The binding site on this DUF5085 family protein from Ruminococcus mixes two kinds of chemistry. Hydrophobic helical side chains lie beside polar strand residues and acidic loops, so a nanobody must cover greasy surface while accommodating charge.

Target sequence: MQITEHQSIHIDNLISYNTNIRYSDILKLTHYISDNIKVLDLTQKDKIIFSEKNHLPDDTVNVNILIPVNEIIPKCEEFDYRPVFHLDNAVIIRHEGNWTEIHNTETVLHEFIENNNFKTVTSSYYIVVRNGNSNSEDCIIDICIGVEAQSHR

Starting nanobody: QVQLVESGGGVVQPGRSLRLSCAASGSLSSFKRVGWYRQAPGKQRELVASIIVELDITNYADSVKGRFTISRDNSKNTMYLQMNSLKPEDTAVYYCYASRTLFFIPSLSGEYAYWGQGTQVTVSS

Predicted structure:
Amino acid sequence: MQITEHQSIHIDNLISYNTNIRYSDILKLTHYISDNIKVLDLTQKDKIIFSEKNHLPDDTVNVNILIPVNEIIPKCEEFDYRPVFHLDNAVIIRHEGNWTEIHNTETVLHEFIENNNFKTVTSSYYIVVRNGNSNSEDCIIDICIGVEAQSHR
Amino acid sequence: QVQLVESGGGVVQPGRSLRLSCAASGSLSSFKRVGWYRQAPGKQRELVASIIVELDITNYADSVKGRFTISRDNSKNTMYLQMNSLKPEDTAVYYCYASRTLFFIPSLSGEYAYWGQGTQVTVSS
């Protein structure tokens, strides 16, 4: 697996949605959102990003889902508005394959961070490059962690 | 066209419970999102609870989390709002709704959403 450093991610105009969901169903939800977000002129303009806040019993997690959209959103009663998502100086690893194996890929990223003495400044963010099939197989997910800039590296 | 009819409102003392029902004239399973809004006097209509129908994912306003529970019975084309530990600030007209779109903004999506006529809930001593 190949890790990239010094990446900058900047995305404007996002809808923020929080929910509890079974971990195995996260990509089904992101796929469902992508298929059903169109209303009037509103469309998804970039990849969905999610982050995990809390793990709960029965393989359930509290997730925040960010959906980049093409319009400035009028007041949205069921979703929060987020004007920008920004990671400066991120380390990124690409996961390709089965969603159920994502923790193995994330372990590789965390070992890289430890071995290179990076100081993390964000939790993990997951960028959905490809949702995969109905069983969350054949997905492509970029796992991104913001780290402090280091003048000595 | 689908009609939605609320029932179960009334006057109750603080700390008590009410259960609202919303009967639909058509299948609730044909909608993307269903739920409940409320409107207190002099305030804007606000979301109380919703269900993403296909995934059965529920969401609640922060002010009602842990006290209110949304549910549905597809065999009766009915959804419910169980309201426990009622407070005076829960006083409002409660409306059920059903939307054919996942992303719903009531003021902009009126042609894609169906509303009930509302049922009054009053919490006072």

Residues are numbered sequentially along each chain, without an antibody numbering scheme. Every structure and binding outcome here is a computer model's prediction, not a measurement.

## Step 1: E54→M

The binder's E54, in CDR2, rests against target Y32. On mutation to methionine, predicted affinity decreases sharply, and the model cannot place the binder reliably. Methionine usually suits an aromatic neighbour, so this contact does not explain the loss. The starting design remains the running best.

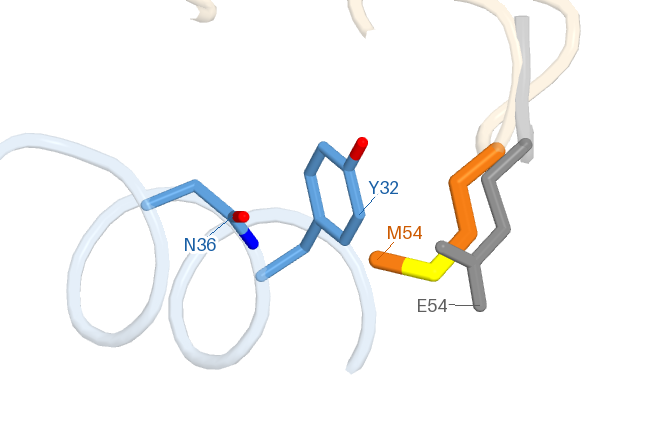
E54→M overlaid on the earlier pose near target Y32 and N36, with the old side chain gray, the new one orange and target residues blue. In every panel, a dashed line is a polar contact in that particular model; a bond that most other predictions lack is treated as absent in the text.

## Step 2: F103→Y and Y112→S

In CDR3, F103 contacts target I37 and F79, while Y112 grazes target L40. The modelled interface deteriorates badly, leaving no dependable pose. A hydroxyl added among hydrophobic residues may be costly, but the two mutations cannot be separated. Both are dropped.

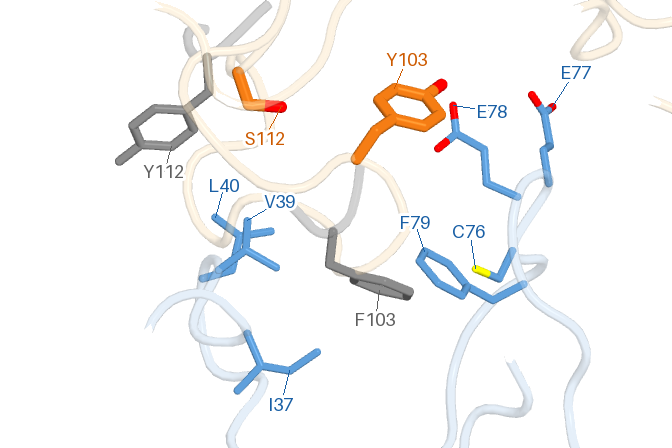
F103→Y and Y112→S overlaid on the earlier pose near target I37, L40 and F79.

## Step 3: R33→H, T58→I and F104→Y

The binder's R33 forms a salt bridge with target E78. Its T58 and F104 only brush target T19 and E78, respectively. Predicted affinity increases, and this variant becomes the running best.

H33 hydrogen-bonds to E78, while I58 and Y104 stay peripheral. Binder S50 replaces Y97 as another partner for E78, and the binder's L47 backbone bonds to target E77. Neutral hydrogen bonds seem sufficient for this acidic loop, though no single mutation can be credited.

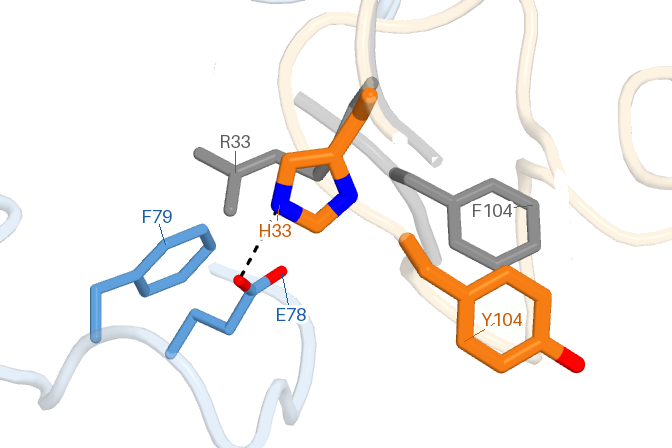
R33→H and F104→Y beside target E78 and F79.

## Step 4: L55→M and F103→Y

Binder L55 lies against target L29 and Y32, and F103 now touches target Y17, E78 and F79. The predicted effect is strongly negative, and neither mutation is kept.

M55 retains its neighbours and adds target K28. Y103 moves toward target I15, L42 and I73, bonding to the backbone of P74, while binder I105 and L108 lose contacts. The new hydrogen bond may come at the price of disturbing CDR3.

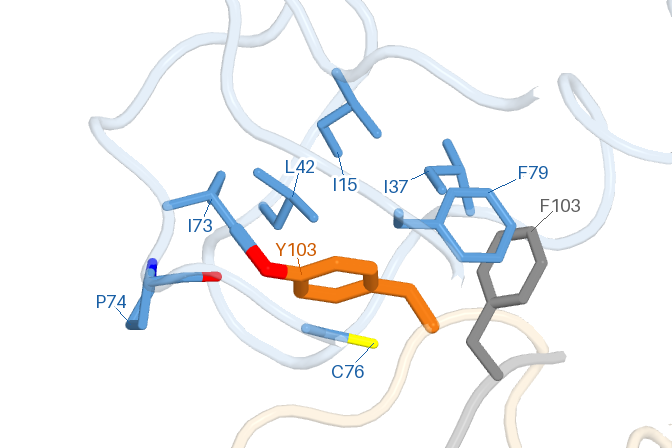
F103→Y among target I15, L42, I73, P74 and F79.

## Step 5: I105→D

The binder's I105 nestles among target L40, P74, C76 and F79. With aspartate there, the nanobody is far less likely to bind, by the model, and no trustworthy pose emerges. Burying a carboxylate probably strips away its water without supplying a partner. Isoleucine stays.

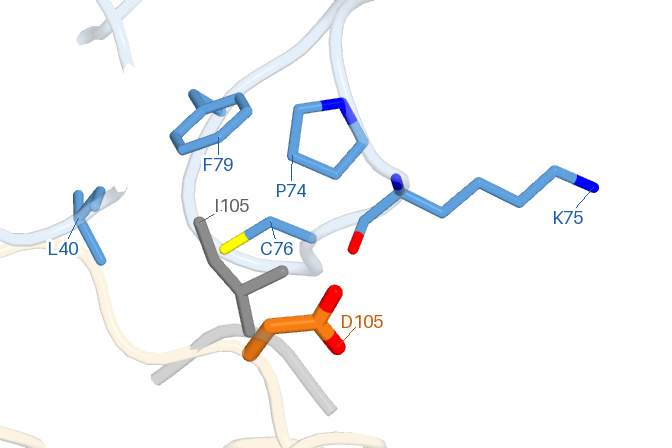
I105→D overlaid on the earlier pose near target L40, P74, C76 and F79.

## Step 6: E54→V and I105→F

Binder E54 touches target Y32, and I105 occupies the same hydrophobic patch. Predicted affinity decreases steeply, and the binder's placement becomes uncertain. Phenylalanine may be too bulky, but position 54 has already proved sensitive alone, so either mutation could be responsible. The running best is unchanged.

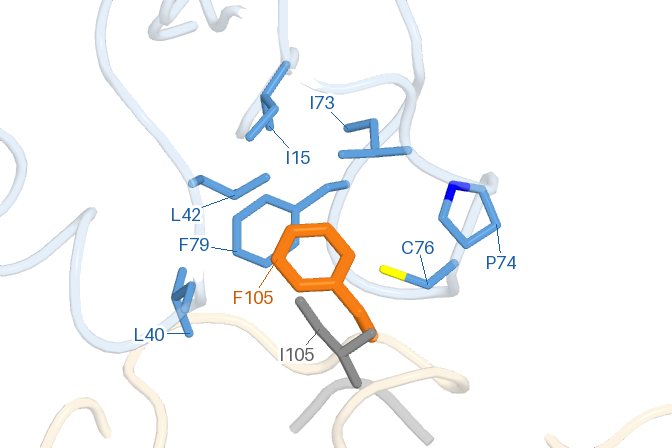
I105→F among target L40, L42, I73, C76 and F79.

## Step 7: N59→S and L108→F

The binder's N59 hydrogen-bonds to target Y17 and T19, and its L108 contacts target P74. The modelled interface deteriorates greatly, so the pair is discarded.

S59 keeps only the T19 bond, and F108 leans on target L40. Despite new contacts elsewhere, the bonds from binder H33 and L47 to the acidic loop disappear. Serine may be too short to bridge both strand residues, although its effect is not isolated.

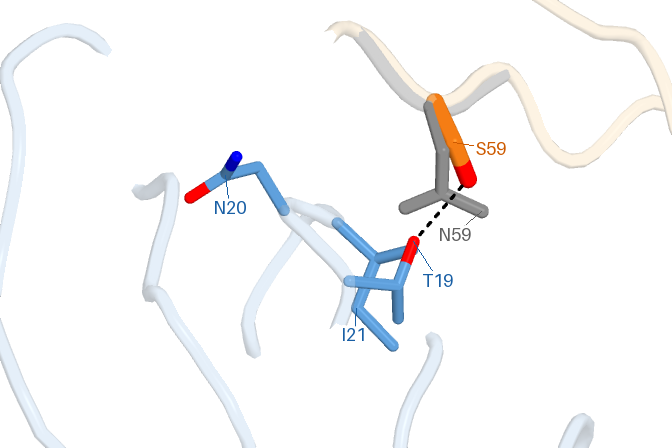
N59→S near target T19, N20 and I21, with the old binder overlaid on the new pose.

## Step 8: H33→E, E54→M and I57→V

Binder H33 bonds to target E78, E54 touches target Y32, and I57 meets target L29. The predicted effect is heavily negative, with no reliable complex, and all three are set aside. E54→M was damaging alone in step 1 and could account for this, so little is learned about the other two.

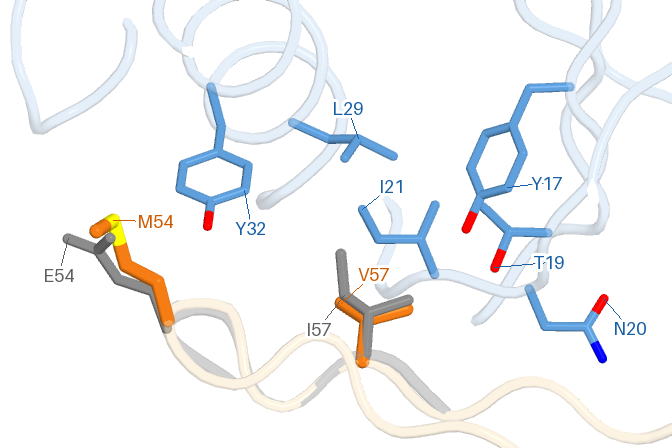
I57→V and E54→M overlaid on the earlier pose near target T19, I21, L29 and Y32.

## Step 9: H33→E and L108→R

The binder's H33 bonds to target E78, and L108 sits against target P74. The modelled interface improves, and both mutations enter the running best.

R108 forms a salt bridge with target E71, hydrogen-bonds to the backbone of L40 and D41, and lies along L42. Arginine suits such a spot, with a long stem for packing and a charged tip for oxygen atoms. E33, meanwhile, puts negative charge near E78, and binder S50 loses its bond to that residue. Plausibly R108 outweighs an unfavorable E33, but neither is tested alone.

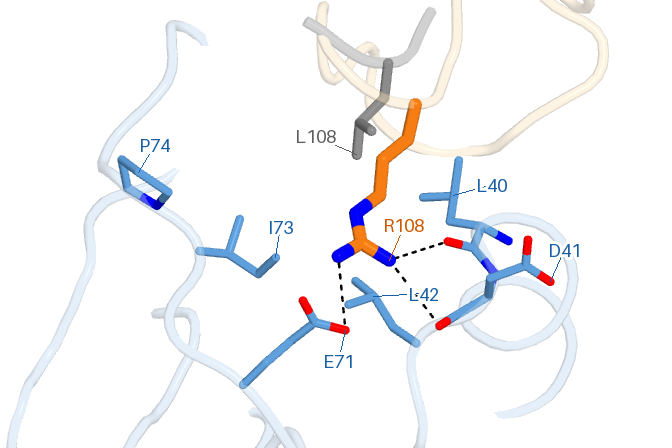
L108→R beside target L40, D41, L42 and E71.

## Step 10: K32→A

In CDR1, K32 lies against target N36 and hydrogen-bonds to it. With alanine, predicted affinity increases, giving a new running best.

A32 merely grazes target Y32, but binder Y112 gains a hydrogen bond to the backbone of target V39. Removing a long, flexible side chain may let the binder settle better against the helix. An exposed hydrogen bond can be worth little, since water competes for it.

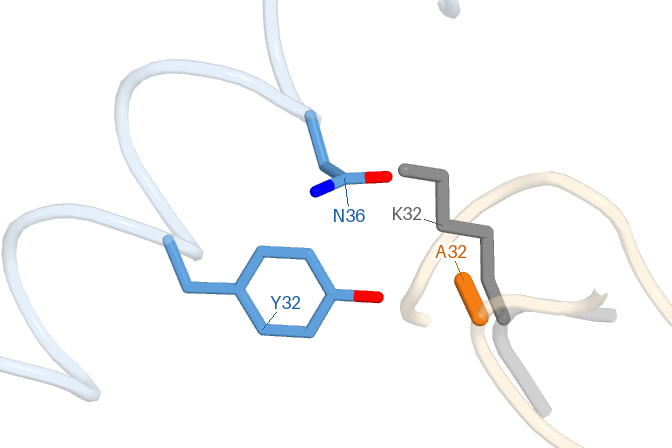
K32→A near target Y32 and N36.

## Step 11: T101→V and L102→I

Binder T101 contacts target V39 and L40, while L102 contacts target Y32, I33 and N36. Predicted affinity is essentially unchanged, and the running best stands.

Both replacements keep those neighbours. The I102 backbone bonds to N36, and binder Y97 regains its bond to target E78, without evident benefit. Similar size probably explains why these mutations are tolerated.

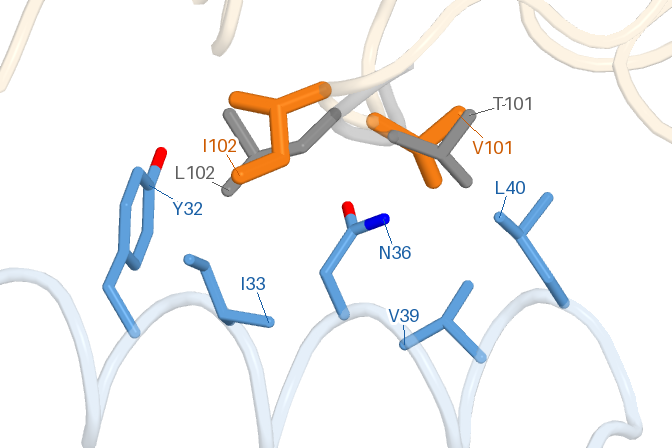
L102→I and T101→V against target Y32, I33, N36, V39 and L40.

## Step 12: I105→D

In the current running best, I105 touches target I73, C76 and F79. The predicted effect of aspartate is severely negative, and it is rejected.

D105 finds no lasting partner, and the binder moves, losing contacts with target E77 and T19. The mutations gained since step 5 apparently cannot offset charge in this hydrophobic patch.

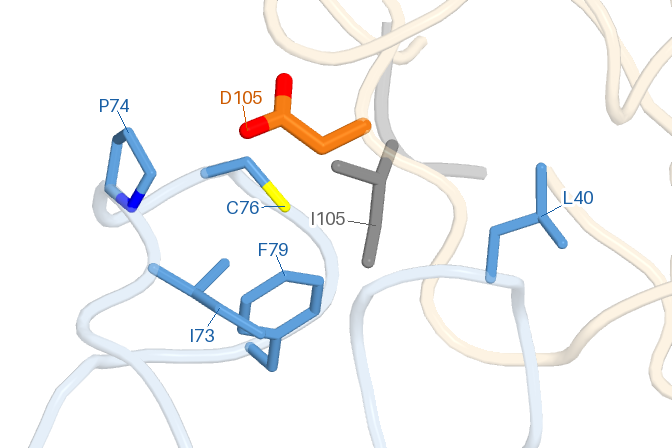
I105→D near target L40, I73, C76 and F79.

## Step 13: L55→M, L102→T and Y104→W

Binder L55 touches target K28 and L29, L102 covers target Y32, I33 and N36, and the Y104 backbone bonds to target E78. By the model, this variant is much less likely to bind, and its pose is unresolved. Threonine may cover the helix poorly, or tryptophan may crowd the loop, but the causes are entangled. None is retained.

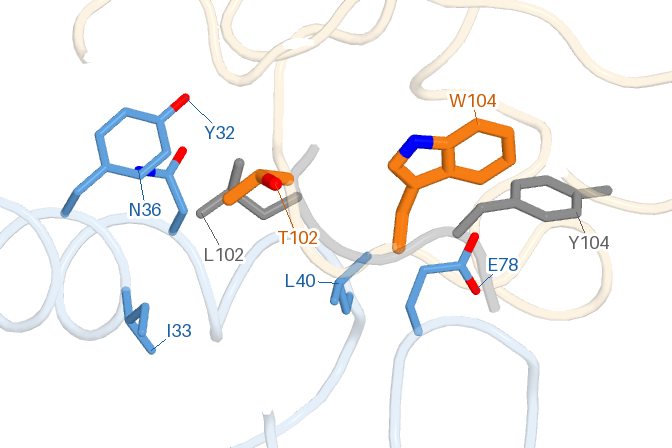
L102→T and Y104→W overlaid on the earlier pose near target Y32, I33, N36 and E78.

## Step 14: S50→G and F103→R

The binder's S50 skims target E78, while F103 sits among target Y17, I33 and F79. Predicted affinity decreases drastically, with no credible placement, and both are dropped. Arginine would bring charge into an aromatic, hydrophobic cluster, a likely cost, though glycine could also loosen the binder.

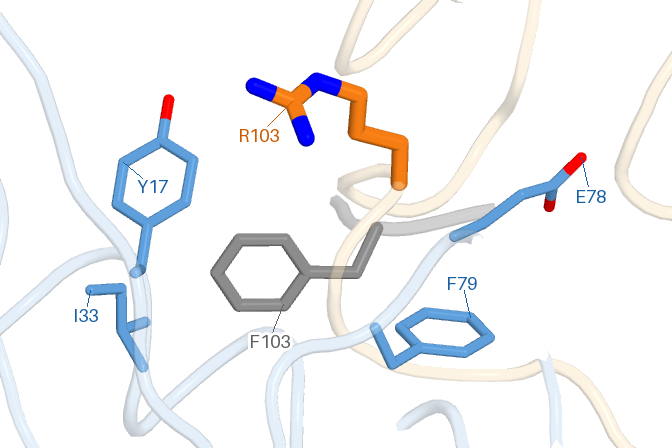
F103→R overlaid on the earlier pose near target Y17, I33, E78 and F79.

## Step 15: R108→E, S109→F and Y112→N

Binder R108 engages target L40, D41, L42 and E71. Its neighbour S109 brushes L40, and Y112 covers target V39 and L40, bonding to the V39 backbone. The modelled interface deteriorates markedly, and the running best is retained.

The binder repositions, E108 and F109 make no persistent contact, and N112 only grazes target K38. Glutamate cannot donate arginine's hydrogen bonds and should repel E71, although losing the tyrosine ring may also matter.

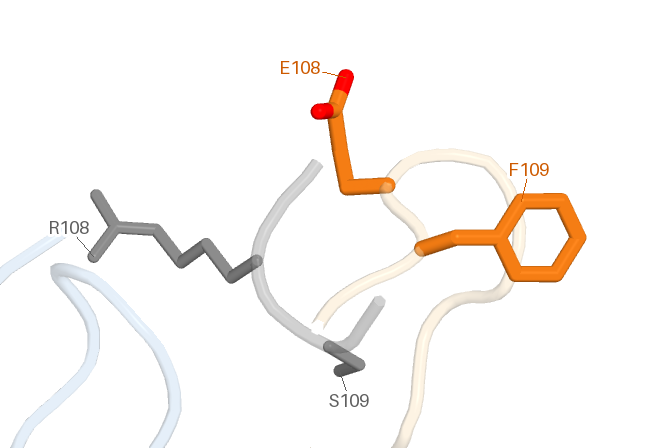
R108→E and S109→F, with the old binder overlaid on the new pose and no target residue near enough to draw.

## Step 16: Y97→E

The binder's Y97 makes only glancing contact with target E78. The predicted effect is very negative, so tyrosine stays.

E97 has no stable target partner, and binder I105 loses target C76. Another acid near E78 may be too much, or the ring may support CDR3. The contacts alone do not explain so large a loss.

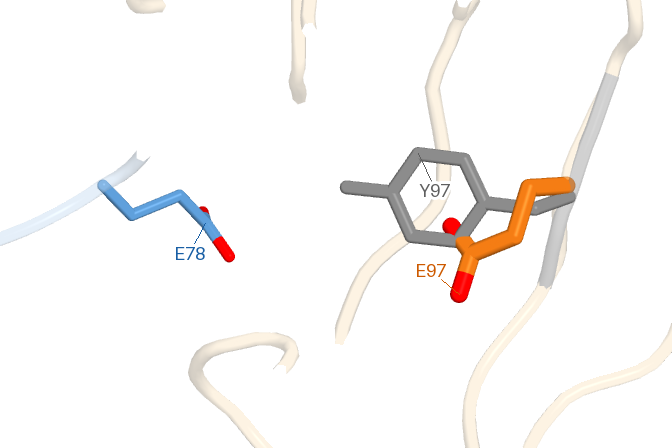
Y97→E near target E78.

## Step 17: Y104→T

Binder Y104 hydrogen-bonds to target E78 through its backbone. Predicted affinity decreases substantially, and threonine is not adopted.

T104 just skirts target E78 and F79, without that bond, and binder T101 and R108 each lose a contact. Since phenylalanine also supported a modelled complex, an aromatic ring here may help hold CDR3 in shape.

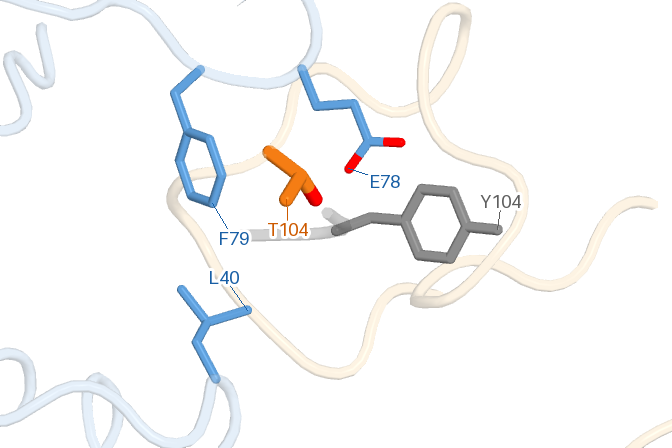
Y104→T near target L40, E78 and F79.

## Step 18: I105→L

The binder's I105 contacts target I73, C76 and F79. The modelled interface deteriorates, though less than with aspartate, and isoleucine is kept.

L105 retains only F79, and a new bond from the binder's F103 backbone to target E78 does not compensate. Leucine has the same volume but branches farther out, suggesting that shape matters as well as hydrophobicity.

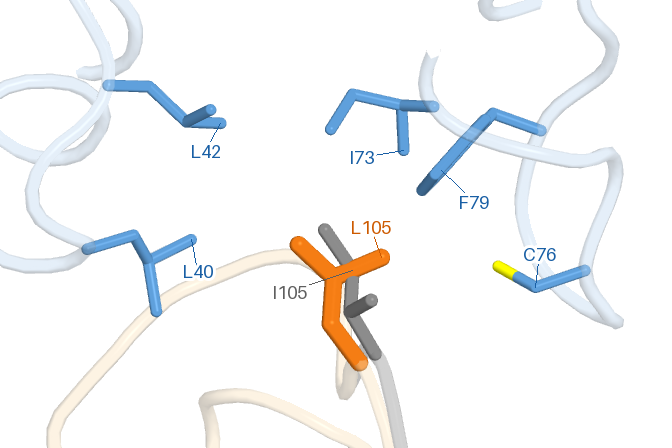
I105→L near target L40, I73, C76 and F79.

## What this target wants

The best design overall comes from step 10 and carries K32→A, R33→E, T58→I, F104→Y and L108→R. Its interface is modelled confidently, and its predicted affinity is far above that of the start.

Final nanobody: QVQLVESGGGVVQPGRSLRLSCAASGSLSSFAEVGWYRQAPGKQRELVASIIVELDIINYADSVKGRFTISRDNSKNTMYLQMNSLKPEDTAVYYCYASRTLFYIPSRSGEYAYWGQGTQVTVSS

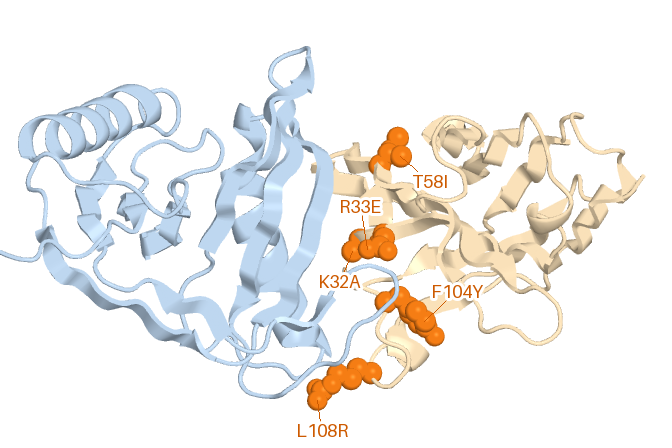
The whole final complex, with the target pale blue, the binder pale orange and side chains that differ from the start as orange spheres.

The predictions favor a hydrophobic CDR3 core: leucine or isoleucine at 102 against the target helix, phenylalanine at 103 and isoleucine at 105 around target F79, and a supporting aromatic at 104. At its edge, they favor R108 reaching target E71 and nearby backbone oxygens, with Y112 and a compact residue at 101 over target V39 and L40.

In CDR2, the best design keeps I52 and E54 on target Y32, L55 and I57 on target L29, and N59 bonded to target Y17 and T19. Framework Y37 and L47 meet target E77. In CDR1, alanine is preferred to lysine at 32, while E33 may be merely tolerated.

The predictions argue against aspartate or even leucine at 105, threonine at 104, glutamate at 97 and methionine at 54. Tyrosine or arginine at 103 and glutamate at 108 also look unfavorable, though they appear only alongside other mutations.